Our target is bis(5'-nucleosyl)-tetraphosphatase (symmetrical), from Bacillota.

Here is its sequence: MGYISEEARPDIVKRYSPERYEHVKNVVELADHLARLHRADSEKVYAAALLHDIAKDMKTEDMAAILEAAGIFIDKQYHTGNILHGPCAAVIAKKEYNIEDEEILNAIYYHSFGRAGMGLTEKIVFIADAAEKGRTYKNVTKIRKLMYNKLDEAVELSLDGTVYHVLSKGEVLYPVTAAALEYFKEQRIKD

And here is the starting minibinder: MEYDFMDDKEYLKMLKKAREKYIEKEKELKKKGDSPDTKIMLYNSKVGKKYFARKIEKLEKKM

The predicted pose of the binder on its target:
Amino acid sequence: MGYISEEARPDIVKRYSPERYEHVKNVVELADHLARLHRADSEKVYAAALLHDIAKDMKTEDMAAILEAAGIFIDKQYHTGNILHGPCAAVIAKKEYNIEDEEILNAIYYHSFGRAGMGLTEKIVFIADAAEKGRTYKNVTKIRKLMYNKLDEAVELSLDGTVYHVLSKGEVLYPVTAAALEYFKEQRIKD
Amino acid sequence: MEYDFMDDKEYLKMLKKAREKYIEKEKELKKKGDSPDTKIMLYNSKVGKKYFARKIEKLEKKM
């Protein structure tokens, strides 16, 4: 019950298409397991996982309008659904579902591109989104081997996959993602 | 992801082509001056160049 009221939960669920909700259910399930394993706050992880994709199926221009109205500036060269849907979901979570906890909001906001210094809730939601049981891309097997015991290495591997994908297509990489990858590489080397 | 099914020599060729594309894009953008859009694209080209250079180095050491 923590951060999502009994009345809000069915409303949130109805905003997802059936296909999107299947993904969200799988993310919630994996995120809950990882939260228990890594001793995170399960109620914060649940709220972030349930809400993380609430904006995913919106038109990009509608996402951008919501962010502008909230005073969140993202340069137009980064206006893609893949970048904007996390920030937009965080605005919706705050404004429509009364989420005020910054760990939850950051886990939603940064789930779509990562950031340097991700907290535990953020890392769990990020990995649950990348590795939930419906994912079938090749590297997911490696992420799943790491996520139980080496969470930071799982995050690094997932970020590297995103960077590779974006750059191989000749697309513009969001600088926040690039900084995130460098951060986790540096932490691993120090260890 | 599909690169996981290539042998290392094919993968190395692909990485070198990707790095070269960013080297050429960097050269082209350096000719265009200092608009905000050009600066973002130039930064992205440098990121791409470094990223694939690191991948190449790691793969060559493994091979």
């Amino acid at each position: 019950m923590g951060y999502i009221s009994e009345e809000a939960r069915p409303d949130i669920v109805k905003r997802y298409s059936p296909e999107r909700y299947e993904h969200v259910k799988n993310v919630v399930e994996l995120a809950d397991h990882l939260a228990r394993l890594h001793r995170a706050d399960s109620e914060k992880v649940y709220a972030a996982a349930l809400l993380h994709d609430i904006a995913k199926d919106m038109k990009t221009e509608d996402m951008a309008a919501i962010l502008e109205a909230a005073g969140i500036f993202i340069d137009k060269q980064y206006h893609t659904g893949n970048i904007l849907h996390g920030p937009c979901a965080a605005v919706i979570a705050k404004k429509e579902y009364n989420i005020e906890d910054e760990e939850i909001l950051n886990a939603i906001y940064y789930h779509s591109f990562g950031r340097a210094g991700m907290g535990l809730t953020e890392k769990i939601v990020f990995i649950a989104d990348a590795a939930e049981k419906g994912r079938t891309y090749k590297n997911v097997t490696k992420i799943r081997k790491l996520m139980y015991n080496k969470l930071d290495e799982a995050v690094e591997l997932s970020l590297d996959g995103t960077v590779y994908h974006v750059l191989s297509k000749g697309e513009v990489l969001y600088p926040v993602t690039a900084a995130a990858l460098e951060y986790f590489k540096e932490q691993r080397i120090k260890d | 992801m599909e690169y996981d099914f290539m042998d290392d020599k094919e993968y190395l060729k692909m990485l070198k082509k990707a790095r070269e594309k960013y080297i050429e894009k960097e050269k082209e953008l350096k000719k265009k001056g200092d608009s905000p859009d050009t600066k973002i694209m130039l930064y992205n080209s440098k990121v791409g160049k470094k990223y694939f250079a690191r991948k190449i180095e790691k793969l060559e050491k493994k091979m």

Nothing here is measured: structures and outcomes alike are computed predictions.

We begin with three replacements in the binder: Y3→E, A18→M and K30→E. If I had to sum up the prediction, it'd be far better. Loop position 3 gives up the target's N139 and Y164 for a salt bridge with its K138, which binder F5 stops touching. On the first helix, methionine reaches target S168, as alanine did not, while position 30 stays unengaged. Either new contact could be helping. This variant becomes the parent, the design we build on.

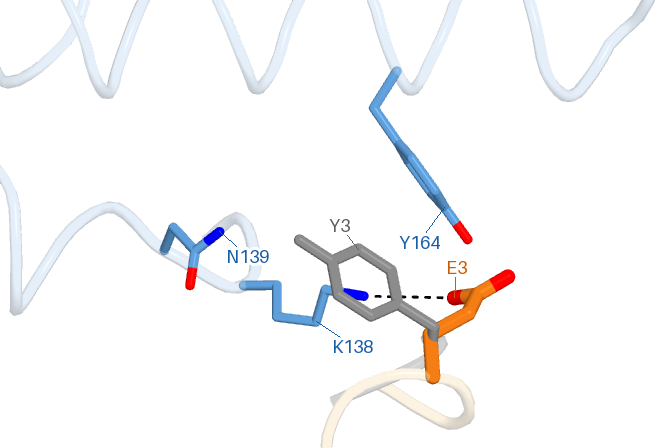
Y3→E with target K138, N139 and Y164: old side chain gray, new one orange, target residues blue. Throughout, dashed lines are the polar contacts of just the one model drawn; a bond that most other predictions lack is treated as absent in the text.

Introducing M1→G, Y22→N and R54→E sharply decreases predicted affinity. Position 1 has no stable partner either way, and 54 swaps its salt bridge from target E182 to K185. I suspect position 22, where the short asparagine loses tyrosine's packing and backbone hydrogen bond with target L167. We keep the parent.

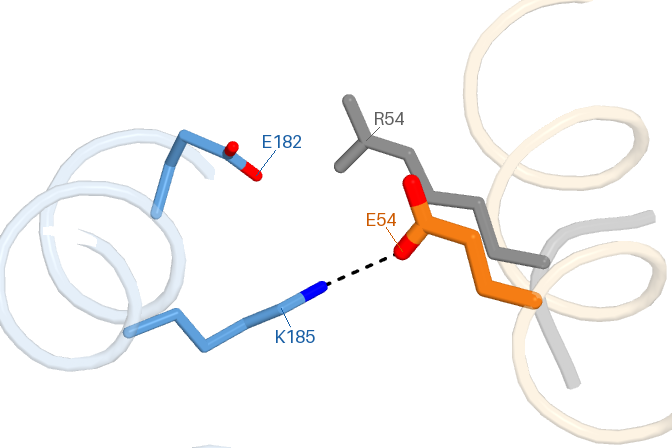
R54→E with target E182 and K185.

With D4→N, K25→E and D37→E, the binder is expected to bind much as before. Position 4 trades its salt bridge to target K138 for a backbone hydrogen bond, 25 loses a glancing contact with target G170, and 37 still touches target Q77 without hydrogen bonding. These exchanges seem minor or offsetting, and the parent stays.

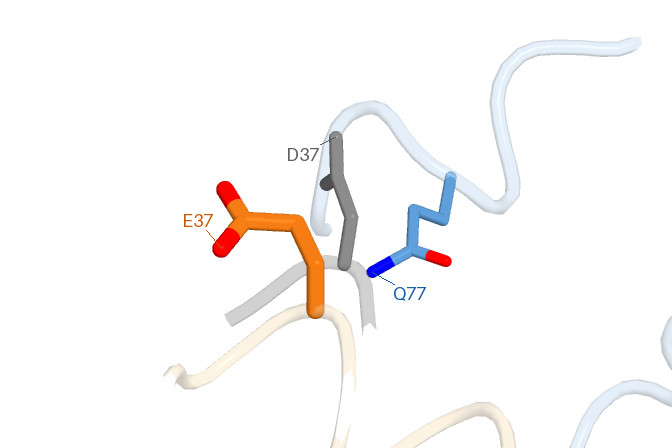
D37→E with target Q77.

With Y51→R, computed binding comes out far weaker than the parent's. This tyrosine, on the second helix, lies against the target's helical D160, V163, Y164 and L167, hydrogen bonding to D160's side chain and backbone. The variant cannot be placed reliably; presumably a flexible, charged chain cannot substitute for the ring on this largely nonpolar patch.

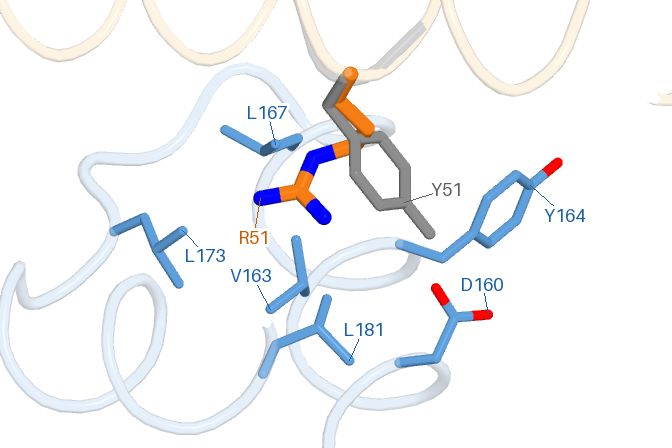
Y51→R laid onto the parent's pose, with target D160, V163, Y164 and L167.

Together, I40→M, M41→N and Y51→F give a variant predicted to associate far less readily, and in a different pose. Position 40 leaves target D75, Q77 and Y78, while 41 moves from target V172 to F73 and D75. The phenylalanine settles near target L173 and L181. Without a hydroxyl, it cannot keep tyrosine's bonds to target D160, which may contribute.

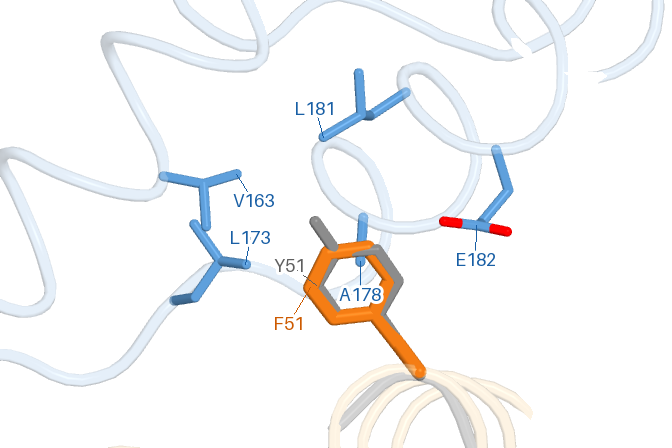
Y51→F with target V163, L173 and L181, the parent laid onto the new pose.

My summary of the prediction for M18→H, I40→T and N44→I would be far worse. In the parent, N44 on the second helix hydrogen bonds to the backbone of target loop residues E171 and L173. Isoleucine's side chain cannot. The binder repositions, with H18 taking those bonds, I44 meeting target P175 and V176, and T40 disengaged.

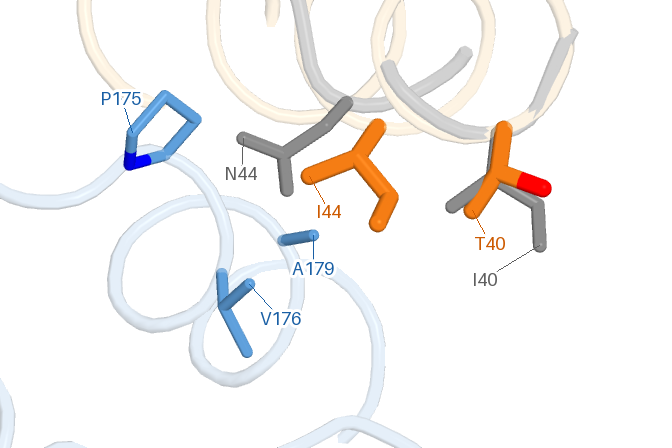
N44→I and I40→T with target P175, V176 and A179, the parent laid onto the new pose.

Introducing F52→L alone greatly lowers modelled affinity. The second-helix ring rests on target Y164, L167 and S168, whereas the smaller leucine holds none of them, and binder N44 loses its bond to target E171. Being hydrophobic is apparently not enough here.

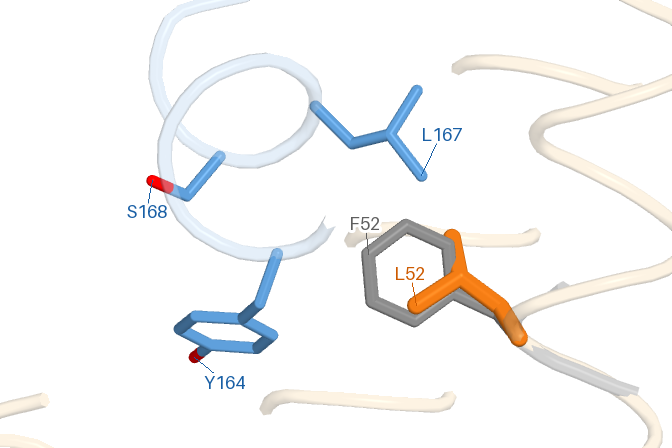
F52→L with target Y164, L167 and S168.

With E3→I, L15→G and Y51→V, the binder is predicted to bind far less avidly, and has no dependable placement. We remove the charge that pairs with target K138 and the tyrosine that bonds to its D160, while glycine may loosen the first helix. I can't separate these effects.

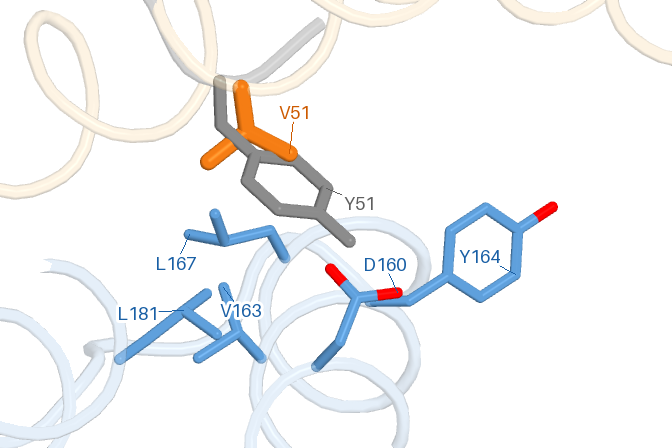
Y51→V laid onto the parent's pose, with target D160, V163, Y164 and L167.

With M14→F, predicted binding comes out stronger than the parent's. Methionine on the first helix touches target Y164; phenylalanine keeps that contact and adds target S168. A broad, rigid ring probably covers this helical surface more fully. This is our new parent.

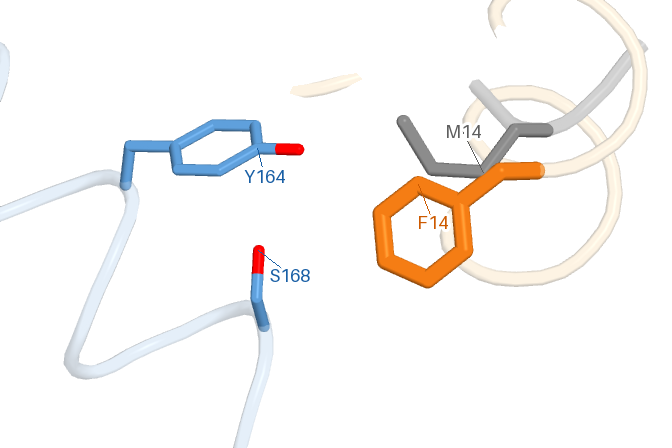
M14→F with target Y164 and S168.

The variant carrying K21→F, P36→H and K39→Q is expected to associate more readily. None of these positions previously had a lasting contact. Now F21 lies against target G170, where the absent side chain plausibly leaves room for a ring, and H36 hydrogen bonds to target D75. Binder Q39 remains free. The credit is unresolved, and all three carry forward.

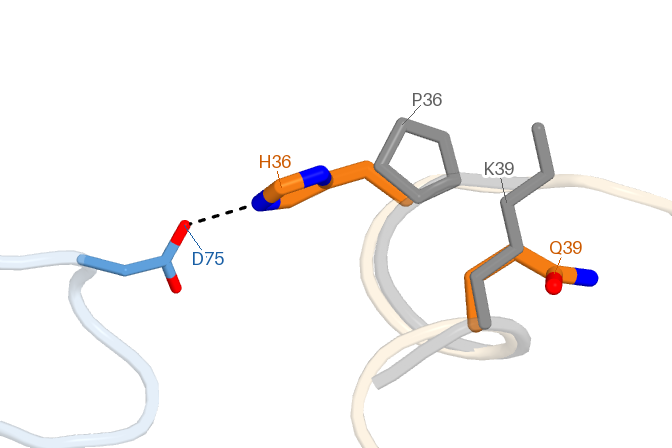
P36→H and K39→Q with target D75.

If I had to sum up N44→M, the prediction is far worse. No reliable pose emerges. Methionine lacks the amide that bonds to the backbone of target E171 and L173, suggesting that this polar attachment helps locate the whole binder.

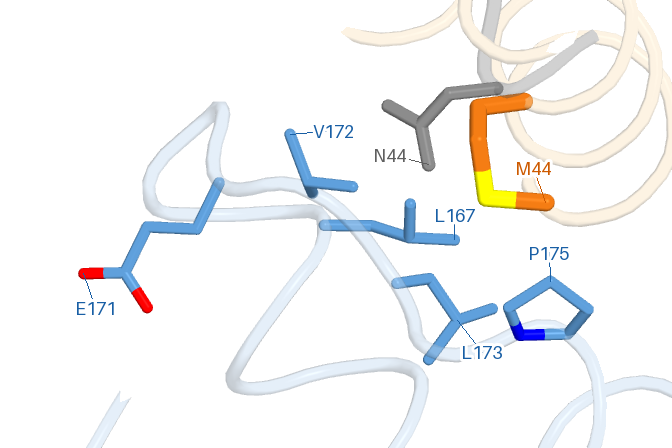
N44→M with target E171, V172 and L173.

Introducing F21→T, H36→Q and N44→S decreases predicted affinity. Threonine loses target G170, though binder K25 now bonds to that backbone, and glutamine preserves the bond to target D75. Serine still touches target V172 and bonds to L173, but misses E171. A small polar residue may do part of asparagine's job.

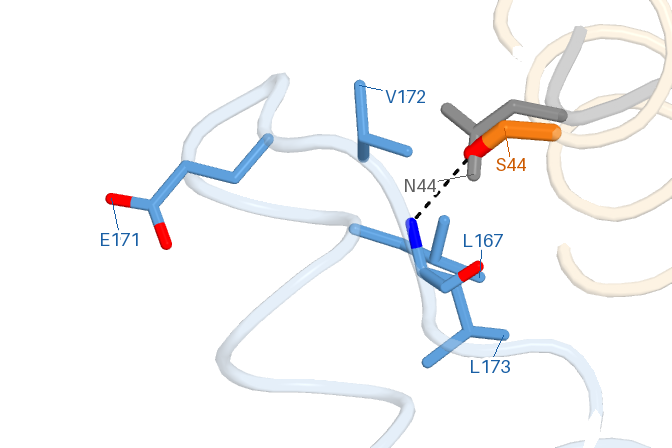
N44→S with target E171, V172 and L173.

With D4→K, L15→R and D37→Y, the binder is expected to hold on far less avidly. Positions 4 and 15 only graze the target before and after. Tyrosine removes a like charge near target D75 and meets Q77, while binder Y11 loses target Y164. Lysine near target K138 might be repelled, but the contacts don't really explain so large a drop.

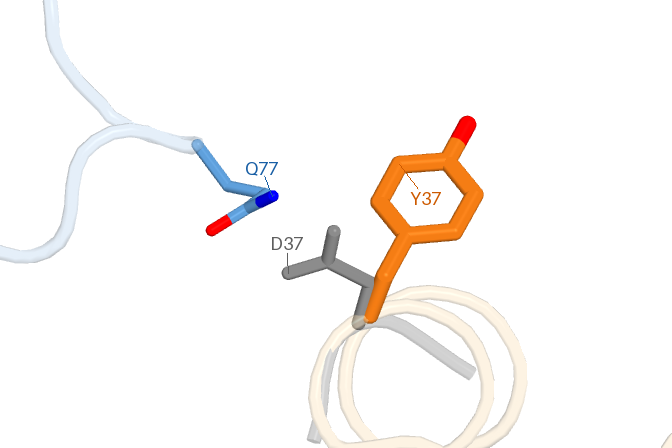
D37→Y with target Q77.

With K25→T, Y43→L and N44→W, computed binding comes out far weaker, without a trustworthy pose. In the parent, K25 has no steady partner and Y43 leans on target P175. Bulky tryptophan probably cannot reproduce asparagine's backbone bonds, though losing the ring at 43 may also count.

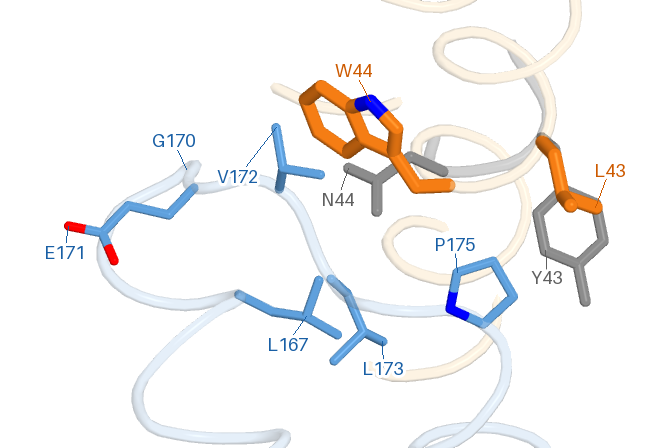
N44→W and Y43→L with target E171, V172, L173 and P175.

Combining K25→R, V47→I and Y51→W gives a variant predicted to associate far less readily. Arginine gains a bond to target G170's backbone, and position 47 still only brushes the surface. Tryptophan keeps target V163, Y164 and L167 but loses D160, while binder N44 loses its bond to target E171. A ring alone seems insufficient at 51.

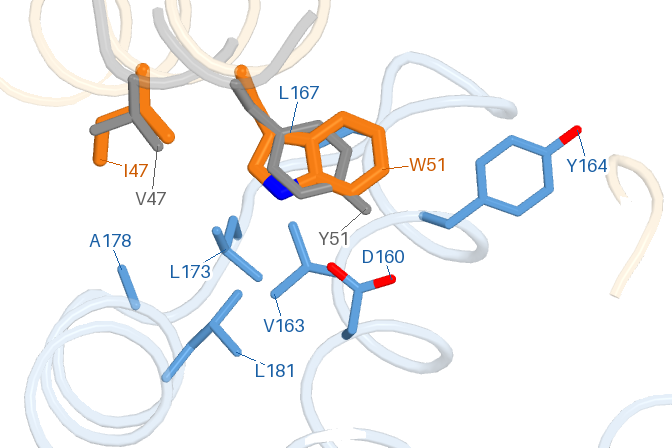
Y51→W and V47→I with target D160, V163, Y164, L167 and L173.

For H36→M, I40→H and F52→Y, I'd sum up the prediction as far worse. In the parent, 36 bonds to target D75, 40 touches target Q77 and Y78, and 52 covers target Y164 and L167. Added polarity at 40 or 52 may be unwelcome, but with no reliable pose, the cause stays open.

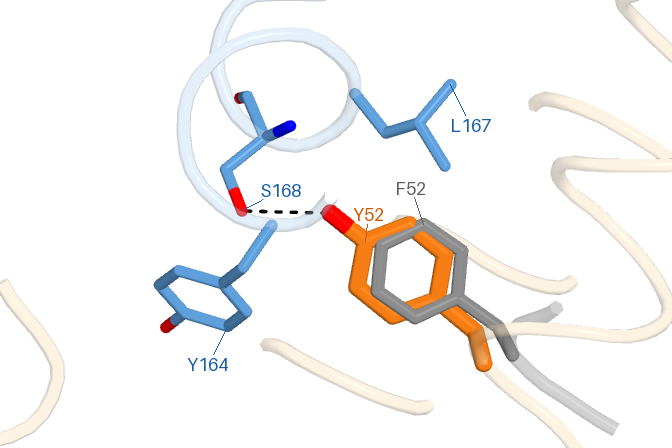
F52→Y with target Y164, L167 and S168.

The best design overall, predicted to bind far better than the start and with a confidently modelled interface, carries Y3→E, M14→F, A18→M, K21→F, K30→E, P36→H and K39→Q.

Its sequence is: MEEDFMDDKEYLKFLKKMREFYIEKEKELEKKGDSHDTQIMLYNSKVGKKYFARKIEKLEKKM

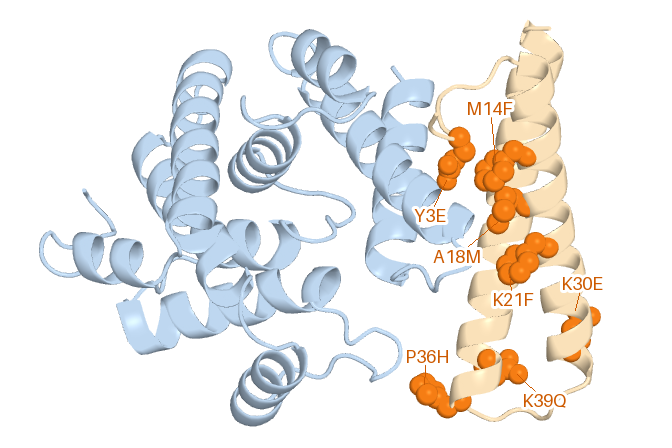
The final complex, target pale blue and binder pale orange, with side chains changed from the start as orange spheres.

So what does this target want? The predictions favor tyrosine at binder position 51, combining nonpolar packing with hydrogen bonds to target D160; phenylalanine at 52, over target Y164 and L167; and asparagine at 44, bonding to the backbone of target E171 and L173. At 14, they prefer phenylalanine to methionine.

Less certainly, because these positions change only in groups, they favor binder M18, F21 and Y22 along target L167 to G170, a hydrogen-bonding residue at 36 facing target D75, and isoleucine at 40 against target Q77 and Y78. They argue against shrinking the ring at 52, putting hydrophobic side chains at 44, or giving up tyrosine at 51, probably even for another aromatic residue.